Scientist: The target is an archaeal transcription regulator AsnC/Lrp ligand binding domain-containing protein: MIFIMFATANPERFADLFHLLRNMNVPEGIKIREKLEIFGKPDVVLVFEAPNEELASSFIEQFGRVSTVTTHLAMRVK

The starting nanobody, numbered sequentially along its chain, is: QVQLVESGGGVVQPGRSLRLSCAASGSISSIYYVGWYRQAPGKQRELVASIKIIDGTINYADSVKGRFTISRDNSKNTMYLQMNSLKPEDTAVYYCYAIAAIPVGVGRFDFDDYWGQGTQVTVSS

Co-folded model of the target and the binder:
Amino acid sequence: MIFIMFATANPERFADLFHLLRNMNVPEGIKIREKLEIFGKPDVVLVFEAPNEELASSFIEQFGRVSTVTTHLAMRVK
Amino acid sequence: QVQLVESGGGVVQPGRSLRLSCAASGSISSIYYVGWYRQAPGKQRELVASIKIIDGTINYADSVKGRFTISRDNSKNTMYLQMNSLKPEDTAVYYCYAIAAIPVGVGRFDFDDYWGQGTQVTVSS
Repeated sequence: MIFIMFATANPERFADLFHLLRNMNVPEGIKIREKLEIFGKPDVVLVFEAPNEELASSFIEQFGRVSTVTTHLAMRVK
Repeated sequence: QVQLVESGGGVVQPGRSLRLSCAASGSISSIYYVGWYRQAPGKQRELVASIKIIDGTINYADSVKGRFTISRDNSKNTMYLQMNSLKPEDTAVYYCYAIAAIPVGVGRFDFDDYWGQGTQVTVSS
């Protein structure tokens, strides 16, 4: 399953979010497809694969500690 | 290698002004984020002011709004913090921070963040 995470940090946590993106904990079963720092809104876009929504939700929790996170199920369109 | 070097710190009386400078050196292609942070003894490092370069968004800590101004020289890799109406509470080590792209090959760039070593600002009577 493909997921897209959007994260936006309060200005005082922006550097923390950047550091986390570079040093994130990636559990077994998660495959990172894209990780992007945005110099606008949102601050971070993360595209990843997970086997289910439970693991996806558990993985993004680390970003929720330093930013406001929304995560969406996505599907590749040919 | 990229280096950030702060200058302009010192000891001043309350109500006075200081201007901090941060010069970036090394092989830098572009700068995308600049910020000033400060750390007082026994406290956590906190954001003072920042600029997201691409969209021009500027942020200030509530404690410095109306007194401090962050700016950047478009022709140089230098950023500034103008600090007016200084208070004893502004006493801290001030750090320059930037996110920049550096060249690593033909048409290839890496992004990284960089911290300066800090400059001391002391506001006392």

Every structure and effect on binding here is computed, not measured.

Does Y32K/K52Q/I99L reduce the binder's affinity?

Colleague: No, predicted affinity increases, and this mutant becomes the baseline. The binder's Tyr32 only rests against target Phe39, whereas Lys32 also forms salt bridges with target Glu37 and Asp43 and hydrogen bonds to the backbone of Ile38 and Asp43. Binder position 52 trades its links to target Gly40 and Asp43 for a hydrogen bond to Lys41, while position 99 keeps only target Phe18. Lysine at 32 plausibly suits this acidic patch, but three mutations and a shifted pose prevent assigning credit.

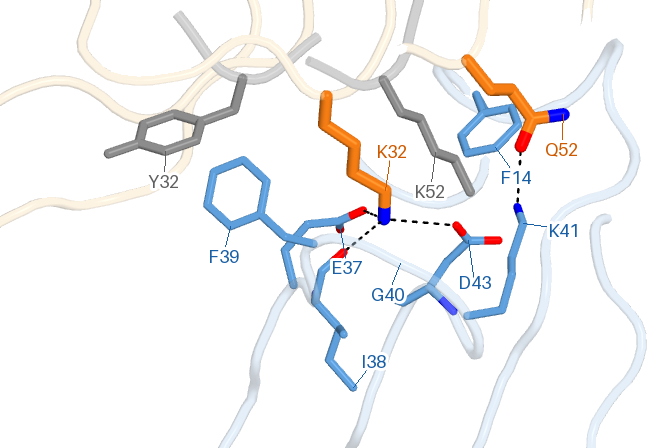
Y32K/K52Q, with old side chains gray, new ones orange and target residues blue, including Glu37, Lys41 and Asp43. These views use one predicted model apiece and draw its polar contacts as dashes; some don't hold up in repeat predictions, and the text doesn't count them.

Scientist: Would you expect S50N/L99F/D112E to help the binder engage?

Colleague: No, it is expected to hinder engagement severely. In the baseline, binder Ser50 grazes target Pro11, Leu99 meets target Phe18, and Asp112 pairs with target Arg22. Each replacement is larger, so crowding is possible, but the mutant cannot be placed reliably.

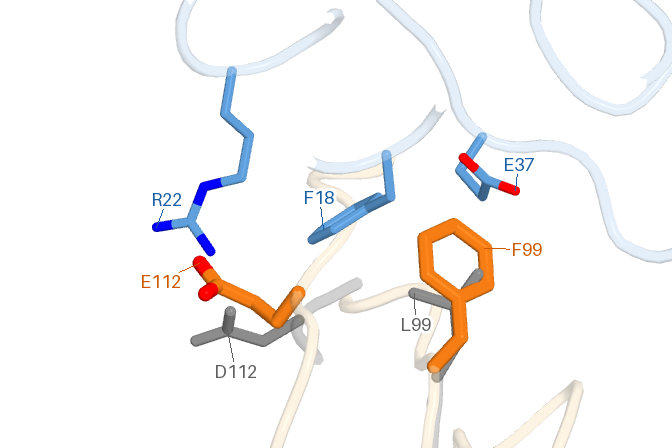
L99F/D112E overlaid on the baseline pose, near target Phe18 and Arg22.

Scientist: Does K32R/N59L weaken or strengthen the grip?

Colleague: It greatly weakens the predicted grip, leaving the pose uncertain. Arginine keeps the charge of binder Lys32, but its broader tip may not reproduce the backbone hydrogen bonds. Replacing binder Asn59, against target Pro11, could also be responsible.

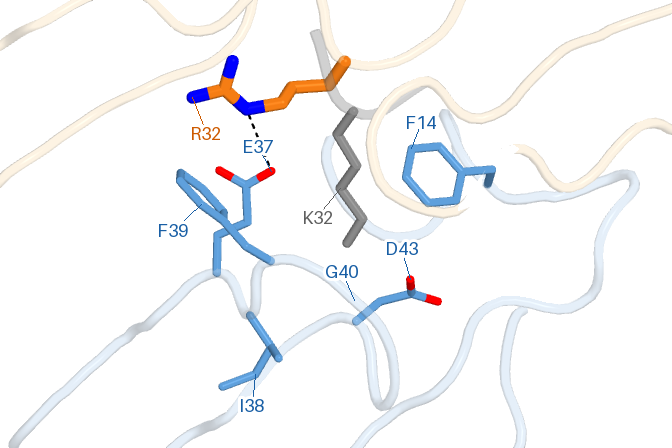
K32R beside target Glu37, Ile38 and Asp43.

Scientist: Does I54F/F111Y improve binding, or is it a liability?

Colleague: It is a major predicted liability. Both original side chains lie against target Phe39, and binder Phe111 also meets target Phe18 and Glu37. The extra bulk or hydroxyl may fit poorly, though no trustworthy pose shows this.

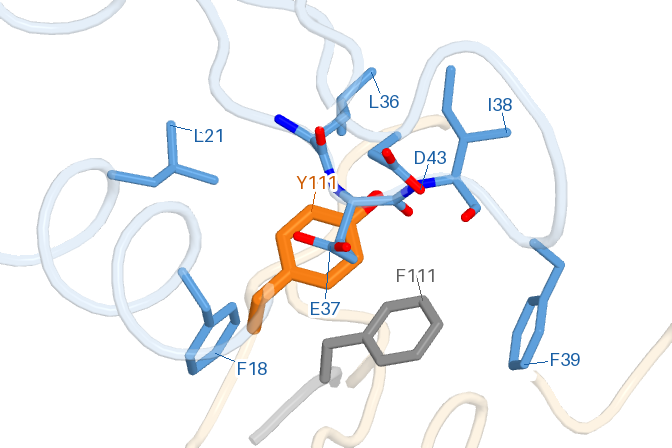
F111Y overlaid on the baseline pose, near target Phe18, Glu37 and Phe39.

Scientist: True or false: Q52L/D113E strengthens binding.

Colleague: False; modelled binding gets much weaker, with no clear placement. Leucine cannot make the side-chain hydrogen bonds available to binder Gln52, which bonds to target Lys41. Glutamate lengthens the binder's acidic side chain beside target Phe18. Either might hurt.

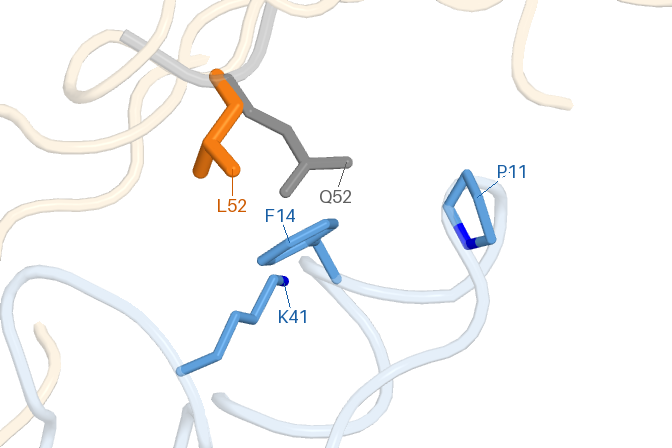
Q52L overlaid on the baseline pose, near target Phe14 and Lys41.

Scientist: Is S30D/F111T/D113T predicted to be the better binder?

Colleague: No, it is predicted to be far worse, and its contacts are unresolved. Between them, the original residues touch target Phe18, Glu37 and Phe39. Shrinking binder Phe111 and adding a charge at 30 may leave those target rings poorly covered.

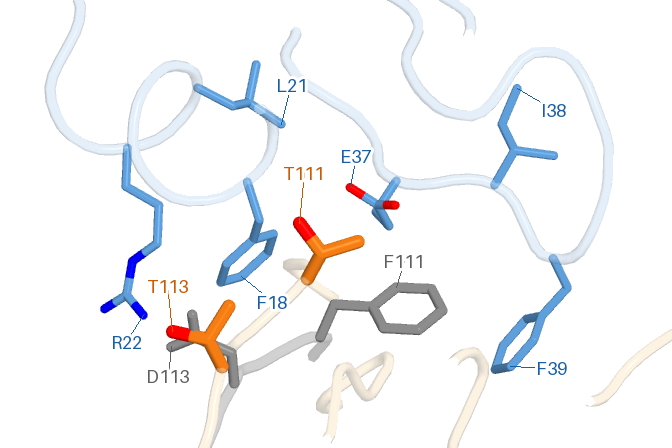
F111T/D113T overlaid on the baseline pose, near target Phe18, Arg22 and Phe39.

Scientist: Does Y33L/Q52W reduce affinity?

Colleague: Yes, predicted affinity falls sharply. Binder Tyr33 and Gln52 both touch target Phe14. Removing one ring and adding a larger one nearby may spoil that fit and the bond to target Lys41, but no dependable structure emerges.

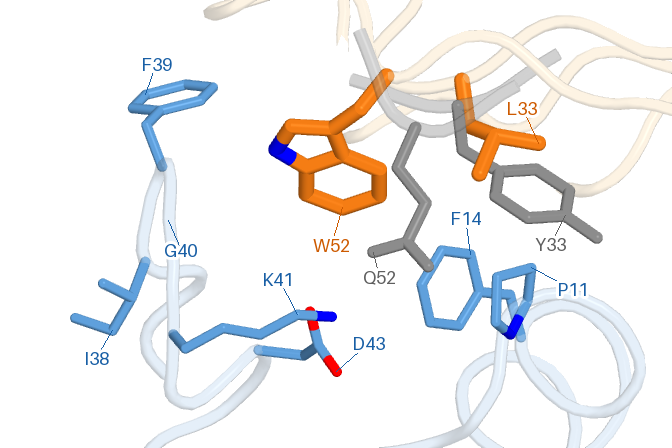
Y33L/Q52W around target Pro11, Phe14 and Lys41.

Scientist: Would you expect Y97N/D112E to help engagement?

Colleague: No, modelled engagement suffers badly, and the pose is unsettled. Asparagine may be too short to replace binder Tyr97 against target Ala15, while glutamate may misalign the salt bridge to target Arg22. D112E appears in two poor mutants, but in neither is it alone.

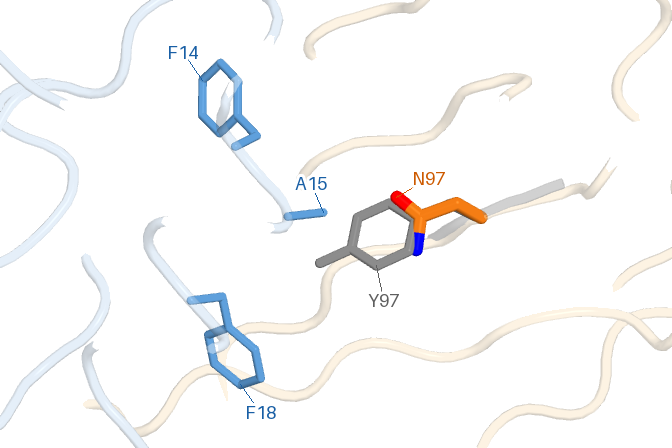
Y97N overlaid on the baseline pose, near target Phe14, Ala15 and Phe18.

Scientist: Does Y97R/L99Y loosen or tighten the grip?

Colleague: It loosens the computed grip considerably. The mutations put a charge beside target Ala15 and a bulky ring beside target Phe18. That nonpolar helical surface may suit neither, although the new contacts cannot be established.

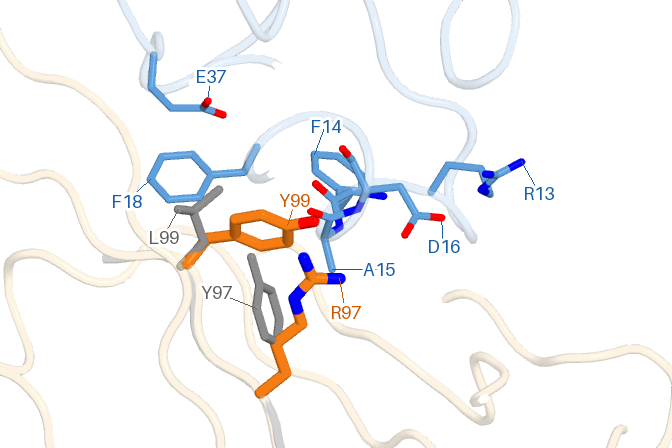
Y97R/L99Y overlaid on the baseline pose, near target Ala15 and Phe18.

Scientist: Is S30M/F111M an improvement or a liability?

Colleague: It improves predicted binding and becomes the baseline. Binder Met30 touches target Phe39, as serine does, but offers more nonpolar surface. Binder Met111 keeps target Glu37 and Phe39 while giving up Phe18. Flexible methionines may settle more easily around Phe39, though neither is isolated.

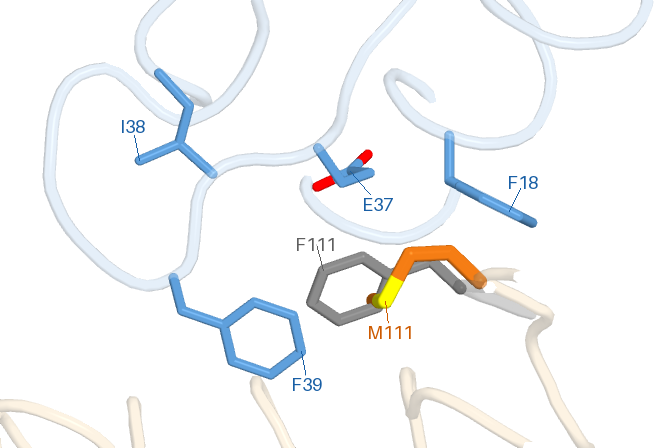
F111M beside target Phe18, Glu37 and Phe39.

Scientist: True or false: Y97F/D112T strengthens binding.

Colleague: False; predicted binding gets weaker. Binder Phe97 still meets target Ala15, but Thr112 loses the salt bridge and only brushes target Phe18 and Arg22. Binder Asp113 takes over that bridge and Met111 reaches target Phe18, apparently without fully compensating. The missing tyrosine hydroxyl could matter too.

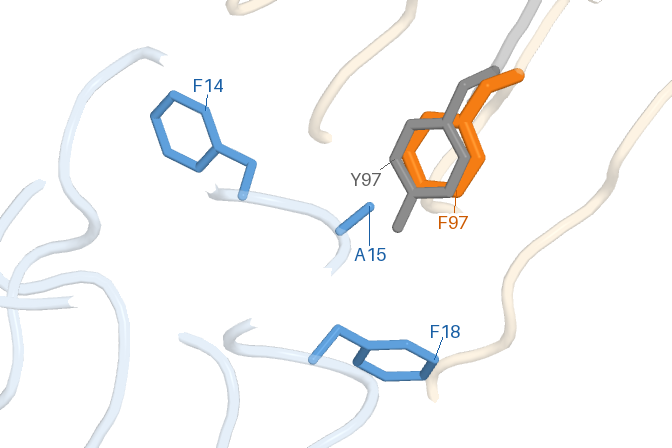
Y97F beside target Phe14, Ala15 and Phe18.

Scientist: Is I54H/P103L predicted to be the better binder?

Colleague: Yes, it is predicted better and becomes the baseline. Binder Ile54 leans on target Phe39, whereas His54 lies against target Gly40 and Lys41, where a polar ring may suit the loop. Binder position 103 has no lasting contact before or after, so any contribution is probably indirect.

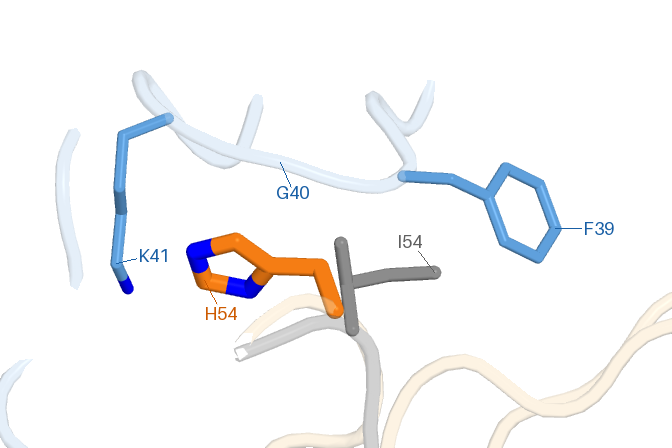
I54H beside target Phe39, Gly40 and Lys41.

Scientist: Does Y33I/Q52Y/Y97R reduce affinity?

Colleague: Yes, computed affinity drops steeply, and no convincing arrangement remains. In this baseline, binder Tyr33 hydrogen bonds to the backbone of target Pro11, Gln52 bonds to target Lys41, and Tyr97 covers target Ala15. The mutations may disturb all three.

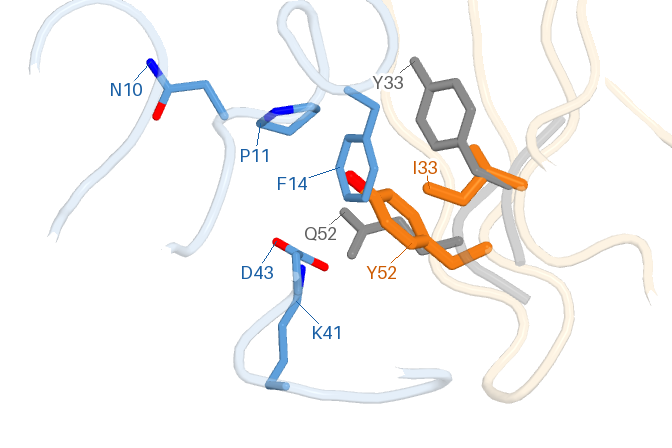
Y33I/Q52Y overlaid on the baseline pose, near target Pro11, Phe14 and Lys41.

Scientist: Would you expect Y33W/N59L/L99V to help engagement?

Colleague: No, it is expected to hinder it greatly. Binder Leu59 adds contact with target Glu12, and Val99 with target Phe14. However, binder Trp33 keeps target Phe14 without the bond to Pro11. Binder Lys32 also stops pressing against target Asp43, and Gln52 leaves target Phe14. The added packing seemingly cannot repay those losses.

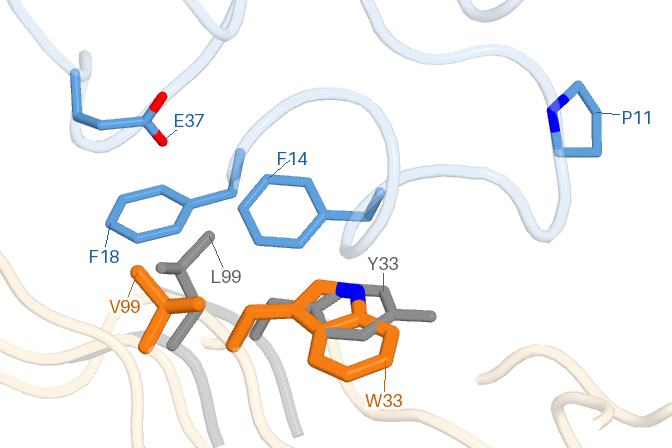
Y33W/L99V around target Pro11, Phe14 and Phe18.

Scientist: Does Y33F/L99E weaken or strengthen the grip?

Colleague: It weakens the predicted grip drastically. Phenylalanine lacks the hydroxyl for bonding to target Pro11, and glutamate brings a charge against target Phe18. Both are plausible costs, but the pose is too uncertain to tell.

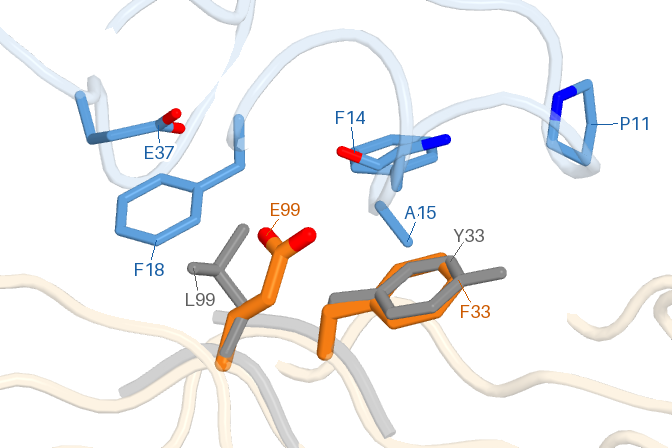
Y33F/L99E overlaid on the baseline pose, near target Pro11, Phe14 and Phe18.

Scientist: Does I31Y/V104R improve binding, or is it a liability?

Colleague: It improves modelled binding and becomes the baseline. Binder position 31 still only skims target Phe39, and position 104 still has no persistent partner, so their own contacts do not explain the gain. Elsewhere, binder Leu47 picks up target Pro11 and His54 adds target Phe39, suggesting an indirect adjustment.

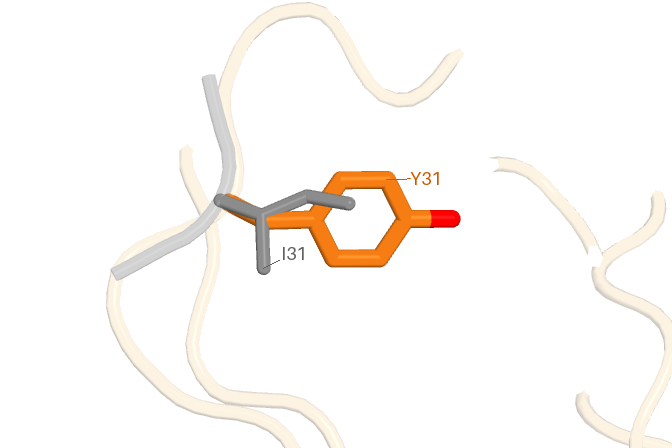
I31Y, with no target residue close enough to be drawn.

Scientist: True or false: K32L/Q52K strengthens binding.

Colleague: False; predicted binding gets much weaker. Binder Leu32 touches target Phe14, Glu37 and Phe39, but loses the salt bridge to Glu37 and the backbone bonds to Ile38 and Asp43. Binder Lys52 pairs with target Asp43 instead of bonding to Lys41. Among other shifts, binder His54 gains a backbone bond to target Phe39, while binder Tyr33 and Leu47 lose target Pro11. The positive charge appears better placed at 32 than at 52.

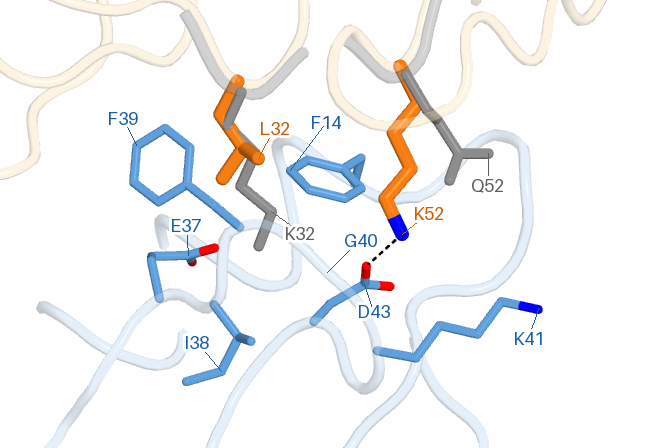
K32L/Q52K around target Phe14, Glu37, Lys41 and Asp43.

Scientist: Which design is best overall?

Colleague: The one carrying S30M/I31Y/Y32K/K52Q/I54H/I99L/P103L/V104R/F111M. It is predicted to bind far better than the start, with moderate confidence in its interface. Its sequence is: QVQLVESGGGVVQPGRSLRLSCAASGSISMYKYVGWYRQAPGKQRELVASIQIHDGTINYADSVKGRFTISRDNSKNTMYLQMNSLKPEDTAVYYCYALAAILRGVGRFDMDDYWGQGTQVTVSS

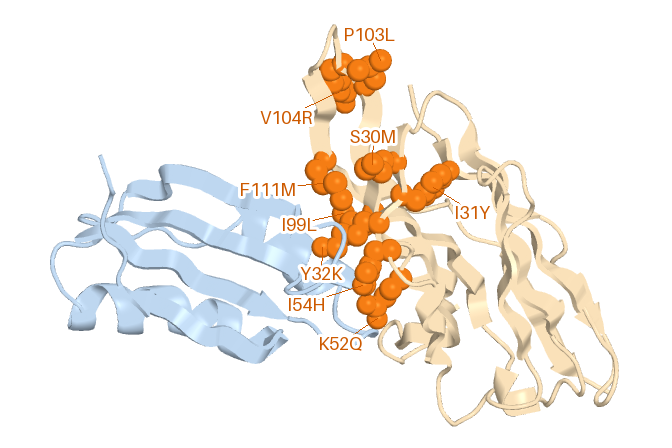
The final complex, with the target pale blue, the binder pale orange and side chains that differ from the start as orange spheres.

Scientist: What does this target want from a binder?

Colleague: The predictions favor nonpolar cover for target Phe14, Phe18 and Phe39, bordered by well-placed polar contacts. On the binder, that means lysine at 32 for target Glu37 and the nearby backbone, tyrosine at 33 for target Pro11 and Phe14, glutamine at 52 for target Lys41, and aspartate at 112 for target Arg22. For packing, they favor methionines at 30 and 111 around target Phe39, histidine at 54 along that loop, tyrosine at 97 over target Ala15, and leucine at 99 against target Phe18.

They disfavor mutants with charges at 97 or 99, rings at 52 or 99, or replacements for binder Lys32, Tyr33 or Asp112, even chemically similar ones. Because every mutation comes with others, these preferences describe combinations more securely than single positions.